The target is a DUF2442 domain-containing protein from Hyphomicrobiales, and the sequence shown may be a single domain of it. The site spans loops and the helices beside them, mixing hydrophobic and charged side chains. The binder is a nanobody, numbered sequentially along its chain rather than by an antibody scheme. All structures and binding outcomes here are computer predictions, not measurements.

Target: MKRPLHILTAEAVIPGVLKVVWSDGYEGIVDIRGLMKAGPVFKPLQDADYFRSVKVDAFGHSIYWGEEYAEDVDFGCDRLREMAEDQAALLAKAS

Starting nanobody: DVQLQASGGGSVQAGGSLRLSCVASQNIFLFDYMGWYRQVPGSQRERVALIEGDYTYYAGSVEGRFTISRDNAKNSIYLQMNNLKPEDSAVYYCRANDIISYWGQGTQVTVSS

Computed backbone of the complex, before any changes:
Amino acid sequence: MKRPLHILTAEAVIPGVLKVVWSDGYEGIVDIRGLMKAGPVFKPLQDADYFRSVKVDAFGHSIYWGEEYAEDVDFGCDRLREMAEDQAALLAKAS
Amino acid sequence: DVQLQASGGGSVQAGGSLRLSCVASQNIFLFDYMGWYRQVPGSQRERVALIEGDYTYYAGSVEGRFTISRDNAKNSIYLQMNNLKPEDSAVYYCRANDIISYWGQGTQVTVSS
């Protein structure tokens, strides 16, 4: 049976910007700099070293920072993919 | 504001069954995923079961014994726990996530041998 879409890798390119690779081979850029200003829960991500410590959950279900299953920011696989595709589409239209 | 209410815990003998319920204050189809987690004092919280769309995932220690389900009309998820073992004793928490994690207050499950 084919496993559903999941994240293979996630890494910081610059502070607030991620490169993500999904199990279907798609590679995308996800810019969260706007979210990093949205409220107190996102403030720790403004530290570049902390942002670089991004992790992929053991099953590729989400990315997170800090301890897994703590009260912290956690982006799900499908949410990240939607963001990557939406942001890529906006850039394509602007060019 | 999102609120989650977990219930259904209690005491049972090993081999018994319990069903946990978690009711959300908003439509649960709006979350990216929901799940059940458990924690014993002094240990990290561990994922027990997760539901995302039509997919479910289980910790190896509970697979085949526990079943997570969702009822969108009741804004609820459930955890059916069968063949309970003493090592399943913990406080069980429900979680919902849409970038930010929301946690319910725990419900105690105690399994005696």

At the start, the binder's CDR3 lies against target Val41, Phe42, Asp74, Phe75 and Arg79. CDR1 reaches Asp74 and Arg79, CDR2 meets Pro4 and His61, and the framework touches Phe59 and Tyr69. Every mutation is in the binder and is made on the best design so far, initially this one.

## Design 1

With Asp32→Glu, Tyr55→Trp and Ile99→Lys, predicted affinity falls sharply. Asp32 in CDR1 formed a salt bridge with target Arg79, Tyr55 in CDR2 rested on Pro4, and Ile99 in CDR3 lay against Phe42, Phe75 and Arg79. The mutant has no reliable binding geometry. Lysine may be unwelcome between aromatic rings and an arginine, but the three effects cannot be separated.

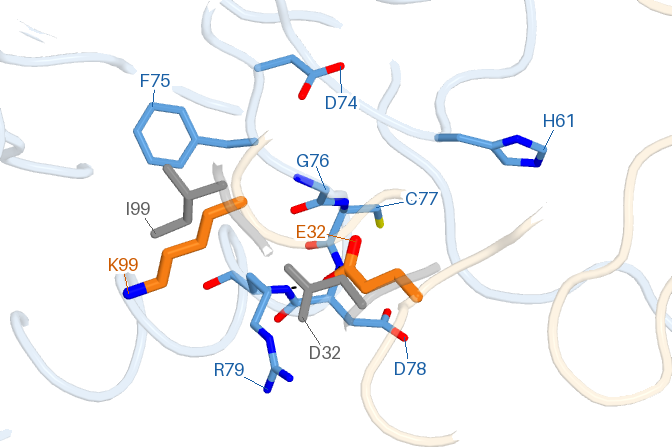
Ile99→Lys and Asp32→Glu near target Phe75 and Arg79, with old side chains gray, new ones orange and target residues blue. Here and below, any dashes link polar atoms that lie close in one sampled model; the text goes by what most predictions agree on, which may be fewer bonds.

## Design 2

Tyr55→Phe, Asn97→Glu and Ser101→Gly together bring a steep fall in predicted affinity. In CDR3, Asn97 lay against target Asp74, while Ser101 only grazed Asp72 and Asp74. The new contacts are uncertain, though placing glutamate beside Asp74 could cause repulsion.

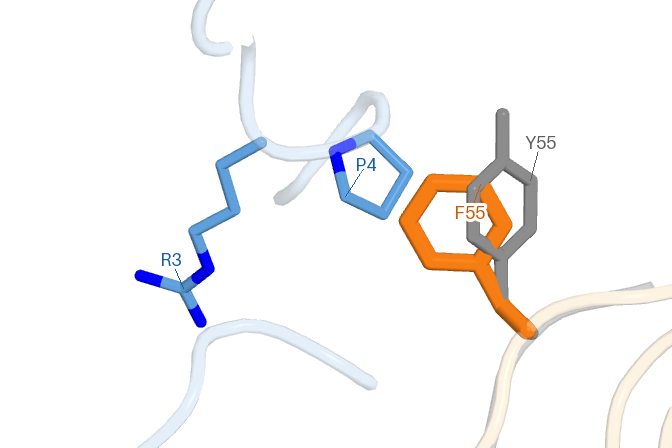
Tyr55→Phe near target Arg3 and Pro4, with the variant laid onto the earlier design's pose.

## Design 3

Predicted affinity falls with Tyr33→His, Asn97→Gly and Ser101→Asn. All three original residues met target Asp74, Tyr33 of CDR1 through a hydrogen bond. Histidine is shorter and glycine has no side chain, so the hold on Asp74 may loosen, but the complex is too uncertain to tell.

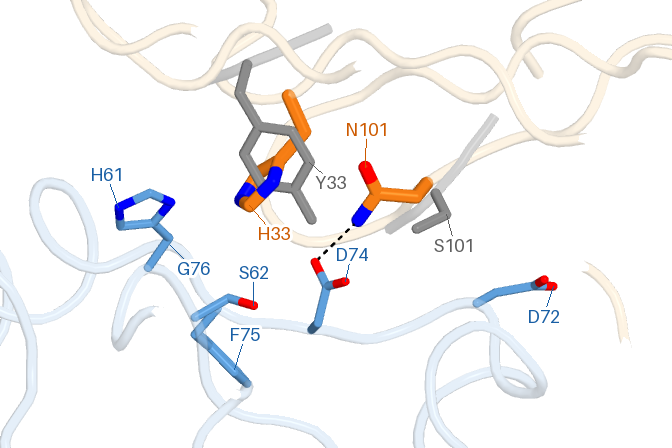
Tyr33→His and Ser101→Asn near target His61, Asp72 and Asp74.

## Design 4

Tyr55→Trp alone lowers predicted affinity sharply. The tyrosine's contact with target Pro4 gives way to no dependable placement of the binder. Aromatic rings generally stack well on proline, so the contacts do not explain the loss in this background.

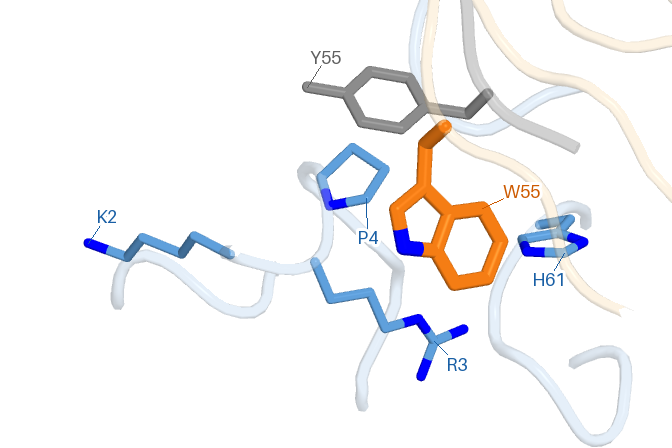
Tyr55→Trp near target Arg3, Pro4 and His61.

## Design 5

After Tyr33→Leu, Ile99→Leu and Ile100→Leu, predicted affinity drops steeply. Leucine cannot make Tyr33's hydrogen bond to target Asp74, and the other mutations reshape the CDR3 pair covering Val41, Phe42 and Phe75. With no trustworthy pose, the cause remains open.

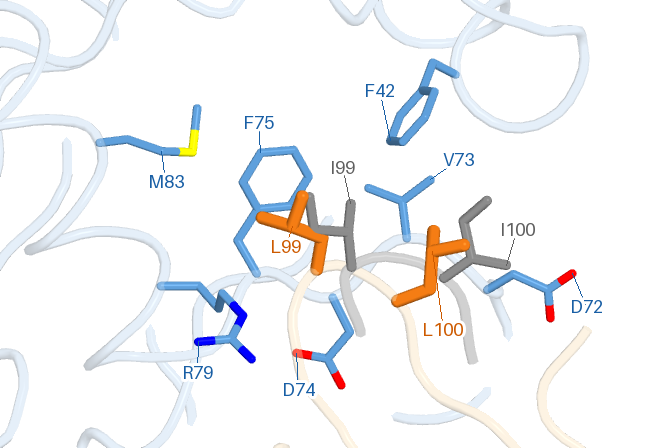
Ile99→Leu and Ile100→Leu near target Phe42, Val73 and Phe75.

## Design 6

Asp32→Ile with Ile99→Leu also sends predicted affinity far down. The first removes the salt bridge to target Arg79, and the second moves a side-chain branch beside Phe42 and Phe75. Either could matter, and the mutant cannot be placed with confidence. The starting design is still the best so far.

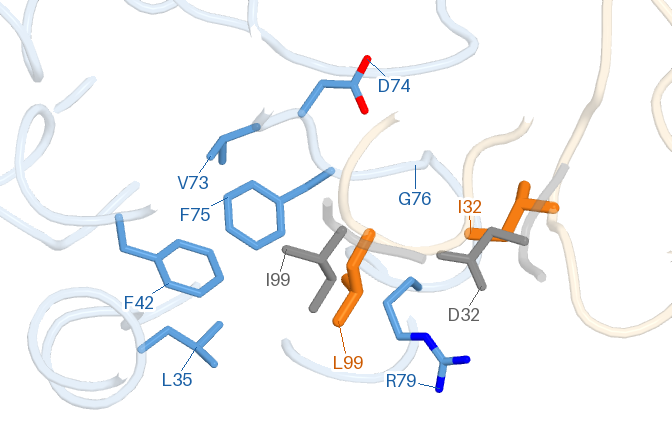
Ile99→Leu and Asp32→Ile near target Phe42, Phe75 and Arg79.

## Design 7

With Leu30→Arg, Glu52→Arg and Ile100→Leu, predicted affinity rises. Glu52 in CDR2 held a negative charge close to target Asp78. Arg52 forms a salt bridge there instead, hydrogen bonds to His61 and the Leu5 backbone, and touches Cys77.

In CDR1, Leu30 had no lasting contact, whereas Arg30 makes a backbone hydrogen bond to target Arg79. Leu100 keeps Val41 and Phe42 and adds Val73. Turning repulsion into attraction is a plausible source of the gain, though no mutation is tested alone. All three are carried forward.

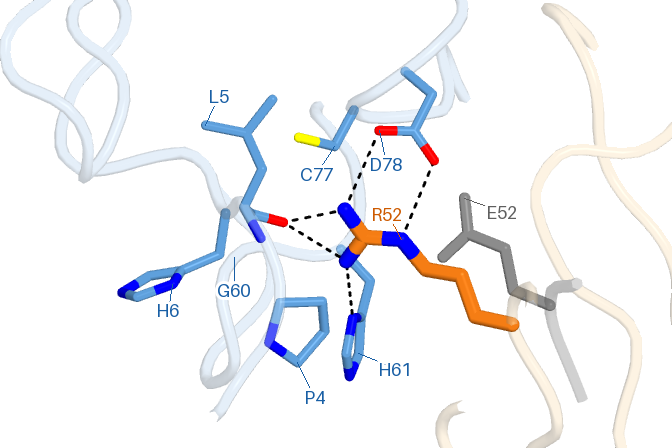
Glu52→Arg near target Leu5, His61, Cys77 and Asp78.

## Design 8

Asp32→Val and Tyr55→Trp raise predicted affinity sharply. Asp32 had come to hydrogen bond with the target backbone from Cys77 to Arg79, but with its charge close to Asp78. Valine gives up those bonds and the repulsion while still touching Gly76 and Asp78. Trp55 spreads beyond Pro4 to Arg3, Phe59 and His61, and framework Arg47 gains a salt bridge with target Glu68.

The same tryptophan lowered predicted affinity in design 4, so its effect may depend on the other mutations, or valine may supply the gain. Both are kept in the new best design so far.

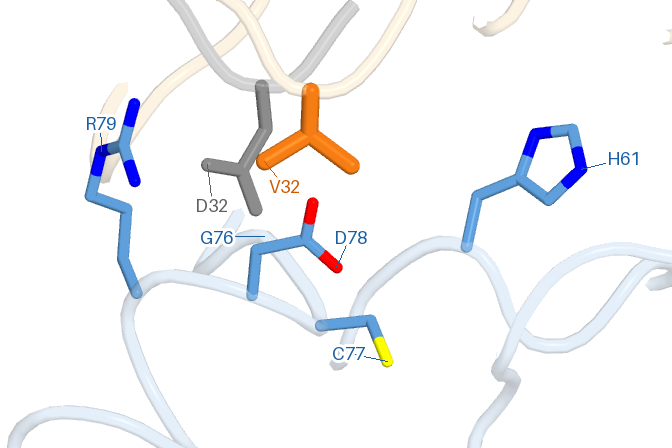
Asp32→Val near target Gly76, Asp78 and Arg79.

## Design 9

Predicted affinity falls on making Phe29→Leu and Ser101→Asn. Phe29 in CDR1 had no stable contact, and leucine only brushes target Arg79. Asn101 retains serine's contacts with Asp72 and Asp74 and adds a hydrogen bond to the Glu71 backbone. However, binder Ile99 loses its backbone bond to Phe75, which suggests that CDR3 sits less well.

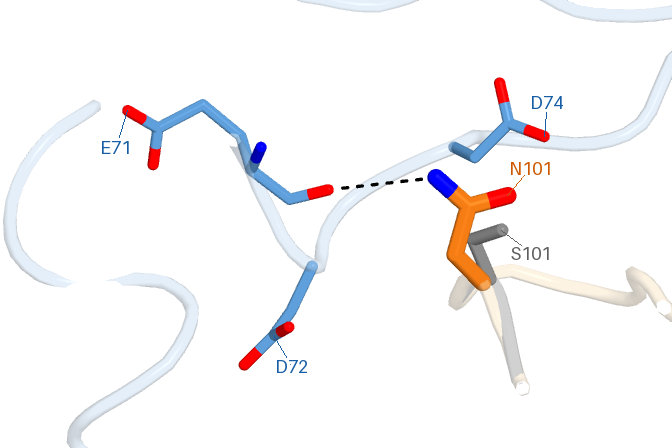
Ser101→Asn near target Glu71, Asp72 and Asp74.

## Design 10

Tyr57→Ile, in CDR2, lowers predicted affinity. Both side chains touch target Phe59, but with isoleucine the binder's Leu50 and Trp55 lose that ring, and Ile99 loses Phe42. New contacts form with His61 and Asp72, yet a flat aromatic side chain seems to support the cluster around Phe59 better.

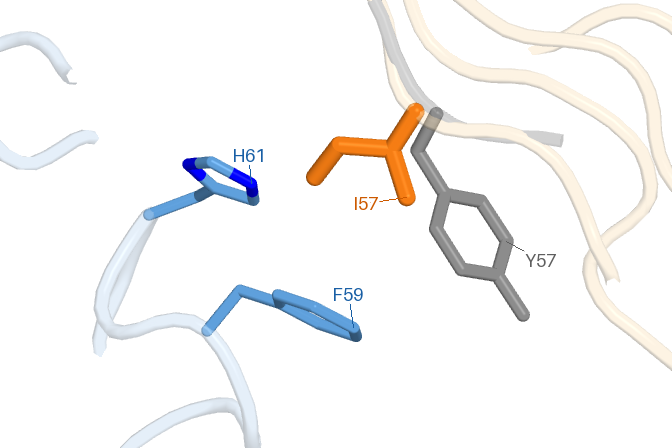
Tyr57→Ile near target Phe59 and His61.

## Design 11

Asp98→Tyr and Ile99→Glu, both in CDR3, produce a fall in predicted affinity. Tyr98 keeps the backbone bond to target Gly76, leans on Arg79 and hydrogen bonds to Glu82. Glu99 gains a salt bridge with Arg79 but loses isoleucine's contact with Phe42 and its backbone bond to Phe75. The added polar contacts may not repay the lost hydrophobic fit.

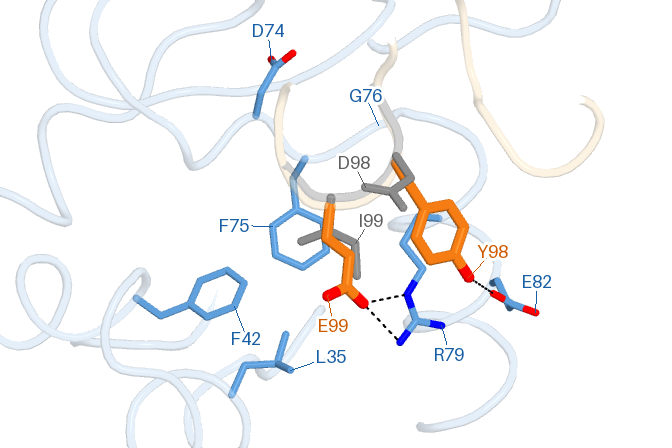
Ile99→Glu and Asp98→Tyr near target Phe42, Phe75, Arg79 and Glu82.

## Design 12

With Arg52→Asn and Ile99→Val, predicted affinity plunges. Asparagine cannot reproduce the salt bridge to target Asp78, and valine offers less surface to Phe42 and Phe75. No reliable pose emerges to show which matters more.

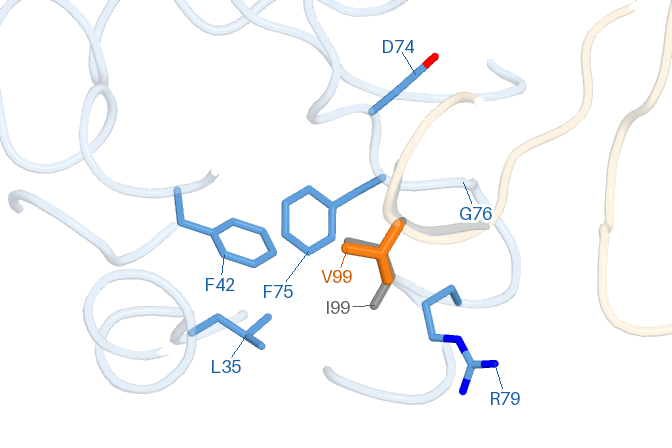
Ile99→Val near target Phe42, Phe75 and Arg79.

## Design 13

Ser101→Lys causes a large fall in predicted affinity. Lysine keeps the backbone bond to target Asp72, adds a salt bridge with it, and reaches Tyr64, Glu67 and Glu68. Elsewhere, binder Val32 loses Asp78 and Arg47 loses its hydrogen bond to Tyr69. Despite its complementary charge, the long side chain may disturb the wider fit.

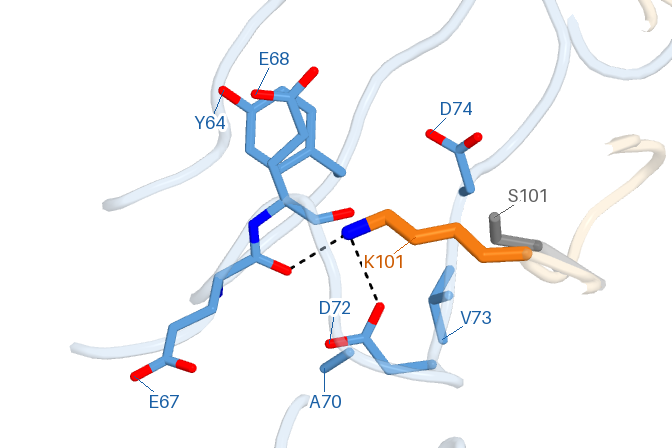
Ser101→Lys near target Tyr64, Glu67, Glu68 and Asp72.

## Design 14

Ser101→Gly raises predicted affinity. Glycine keeps the backbone bond to target Asp72 and gives up serine's contact with Asp74. Binder Asn97 loses a hydrogen bond to Asp74, but Leu100 now touches Asp72 and framework Tyr37 hydrogen bonds to Tyr69.

Set beside asparagine and lysine, this suggests that the position serves through its backbone and that a side chain gets in the way. Glycine also appeared in design 2, where other mutations obscured its effect. It now joins the best design so far.

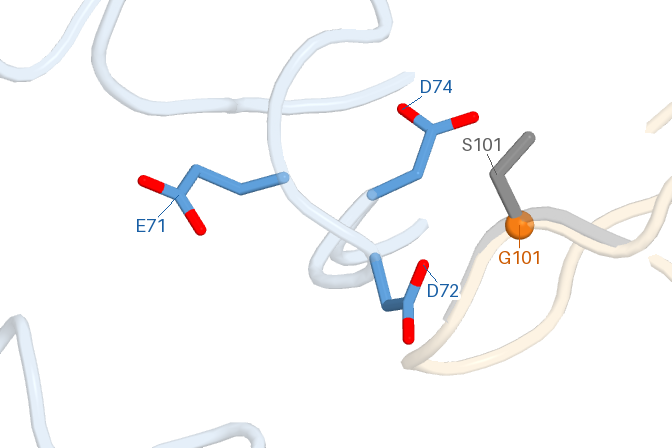
Ser101→Gly near target Glu71, Asp72 and Asp74.

## Design 15

Predicted affinity falls steeply with Asn97→Pro. Asparagine lay against target Asp74 and hydrogen bonded to its backbone, while proline touches Ser62 and Gly76 instead. Binder Tyr33 also loses its bond to Asp74 and moves toward Pro4 and Leu5. Proline, rigid and unable to donate a hydrogen bond, probably disrupts the network around Asp74.

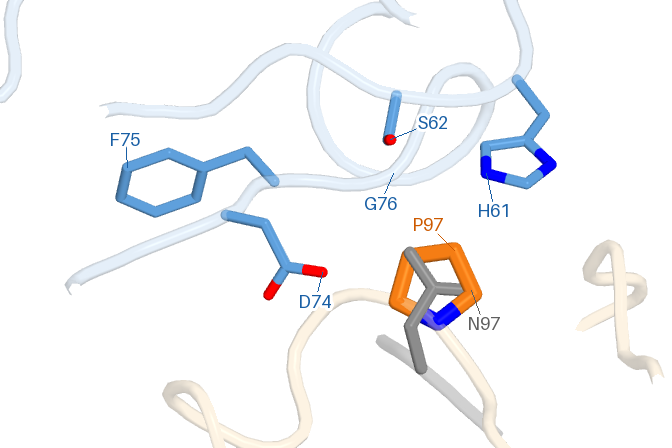
Asn97→Pro near target Ser62, Asp74 and Gly76.

## Design 16

Arg52→Lys and Leu100→Val lower predicted affinity sharply. Lysine reproduces arginine's contacts, including the salt bridge to target Asp78. The shorter Val100 keeps Val41 and Asp72 but loses Phe42 and Val73, and binder Tyr37 loses its bond to Tyr69. The contacts point to an underfilled hydrophobic patch, although lysine may share the cost.

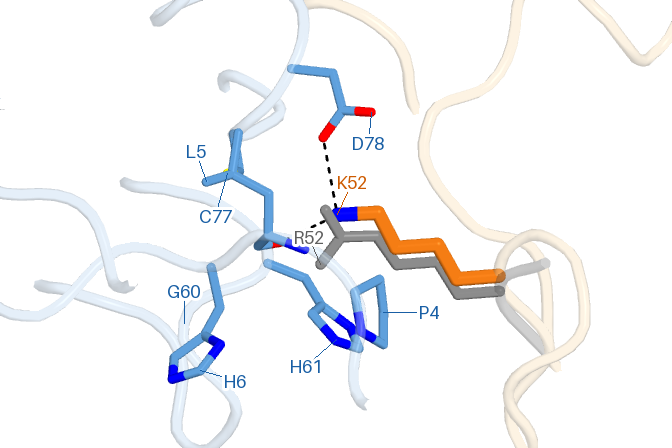
Arg52→Lys near target Pro4, Leu5, His61 and Asp78.

## Design 17

Tyr57→Phe leaves predicted affinity essentially unchanged. Either ring rests on target Phe59. Given the fall with isoleucine, the ring appears to matter and the hydroxyl to be dispensable. Tyrosine is retained.

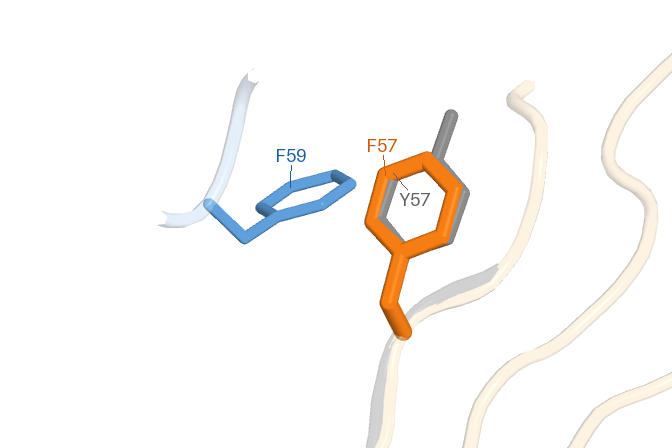
Tyr57→Phe beside target Phe59.

## Design 18

With Tyr33→Arg, Tyr57→Ile and Ile99→Val, predicted affinity falls sharply. The binder shifts on the target. Arg33 trades tyrosine's hydrogen bond to Asp74 for a salt bridge, and its contact with His61 for one with Tyr69. Ile57 leaves Phe59 for Tyr69, and Val99 keeps its hydrophobic partners but loses the backbone bond to Phe75. Further salt bridges form, but apparently do not make up for the displaced fit.

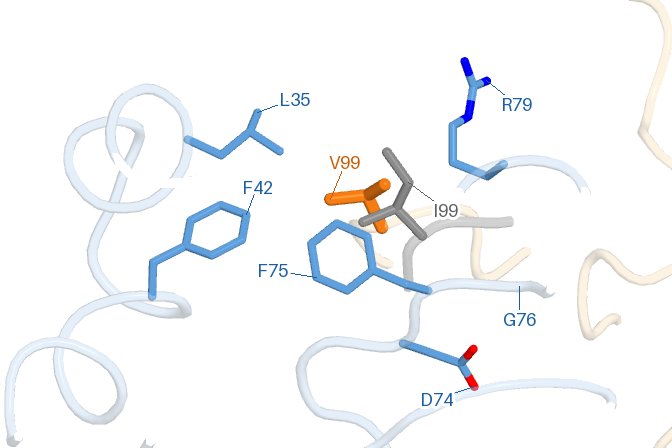
Ile99→Val near target Phe42, Phe75 and Arg79.

## What the target wants

The best design overall is design 14, with a confidently modelled interface and a predicted affinity far above that of the start. It carries Leu30→Arg, Asp32→Val, Glu52→Arg, Tyr55→Trp, Ile100→Leu and Ser101→Gly.

Final nanobody: DVQLQASGGGSVQAGGSLRLSCVASQNIFRFVYMGWYRQVPGSQRERVALIRGDWTYYAGSVEGRFTISRDNAKNSIYLQMNNLKPEDSAVYYCRANDILGYWGQGTQVTVSS

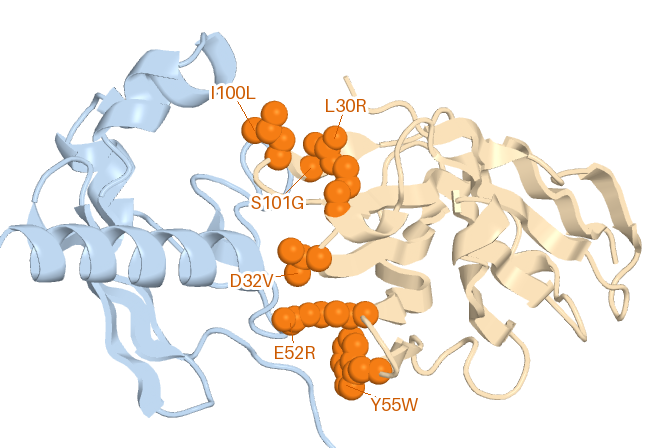
The final complex, with the target pale blue, the binder pale orange and side chains that differ from the start as orange spheres.

The predictions favor a CDR3 whose backbone hydrogen bonds along the target from Asp72 to Gly76. Binder Ile99 and Leu100 cover the hydrophobic patch of Val41, Phe42, Val73 and Phe75, and position 101 does best as glycine. Binder Tyr33, Arg95 and Asn97 supply polar partners for target Asp74.

Near target Asp78, the favored binder has arginine at 52 and an uncharged valine at 32. Around Pro4, Phe59 and His61 it presents aromatic rings: tyrosine or phenylalanine at 57, and tryptophan at 55, which is supported only in company with the other mutations. Framework Tyr37, Arg47 and Trp103 close around target Tyr69.

The predictions disfavor larger side chains at 101, proline at 97 and loss of the ring at 57. Less directly, since the mutations came in groups, they argue against acids near target Asp78 and against shorter or charged residues in the hydrophobic pair at 99 and 100. On this surface, an extra salt bridge is not expected to help if it costs hydrophobic fit or backbone pairing.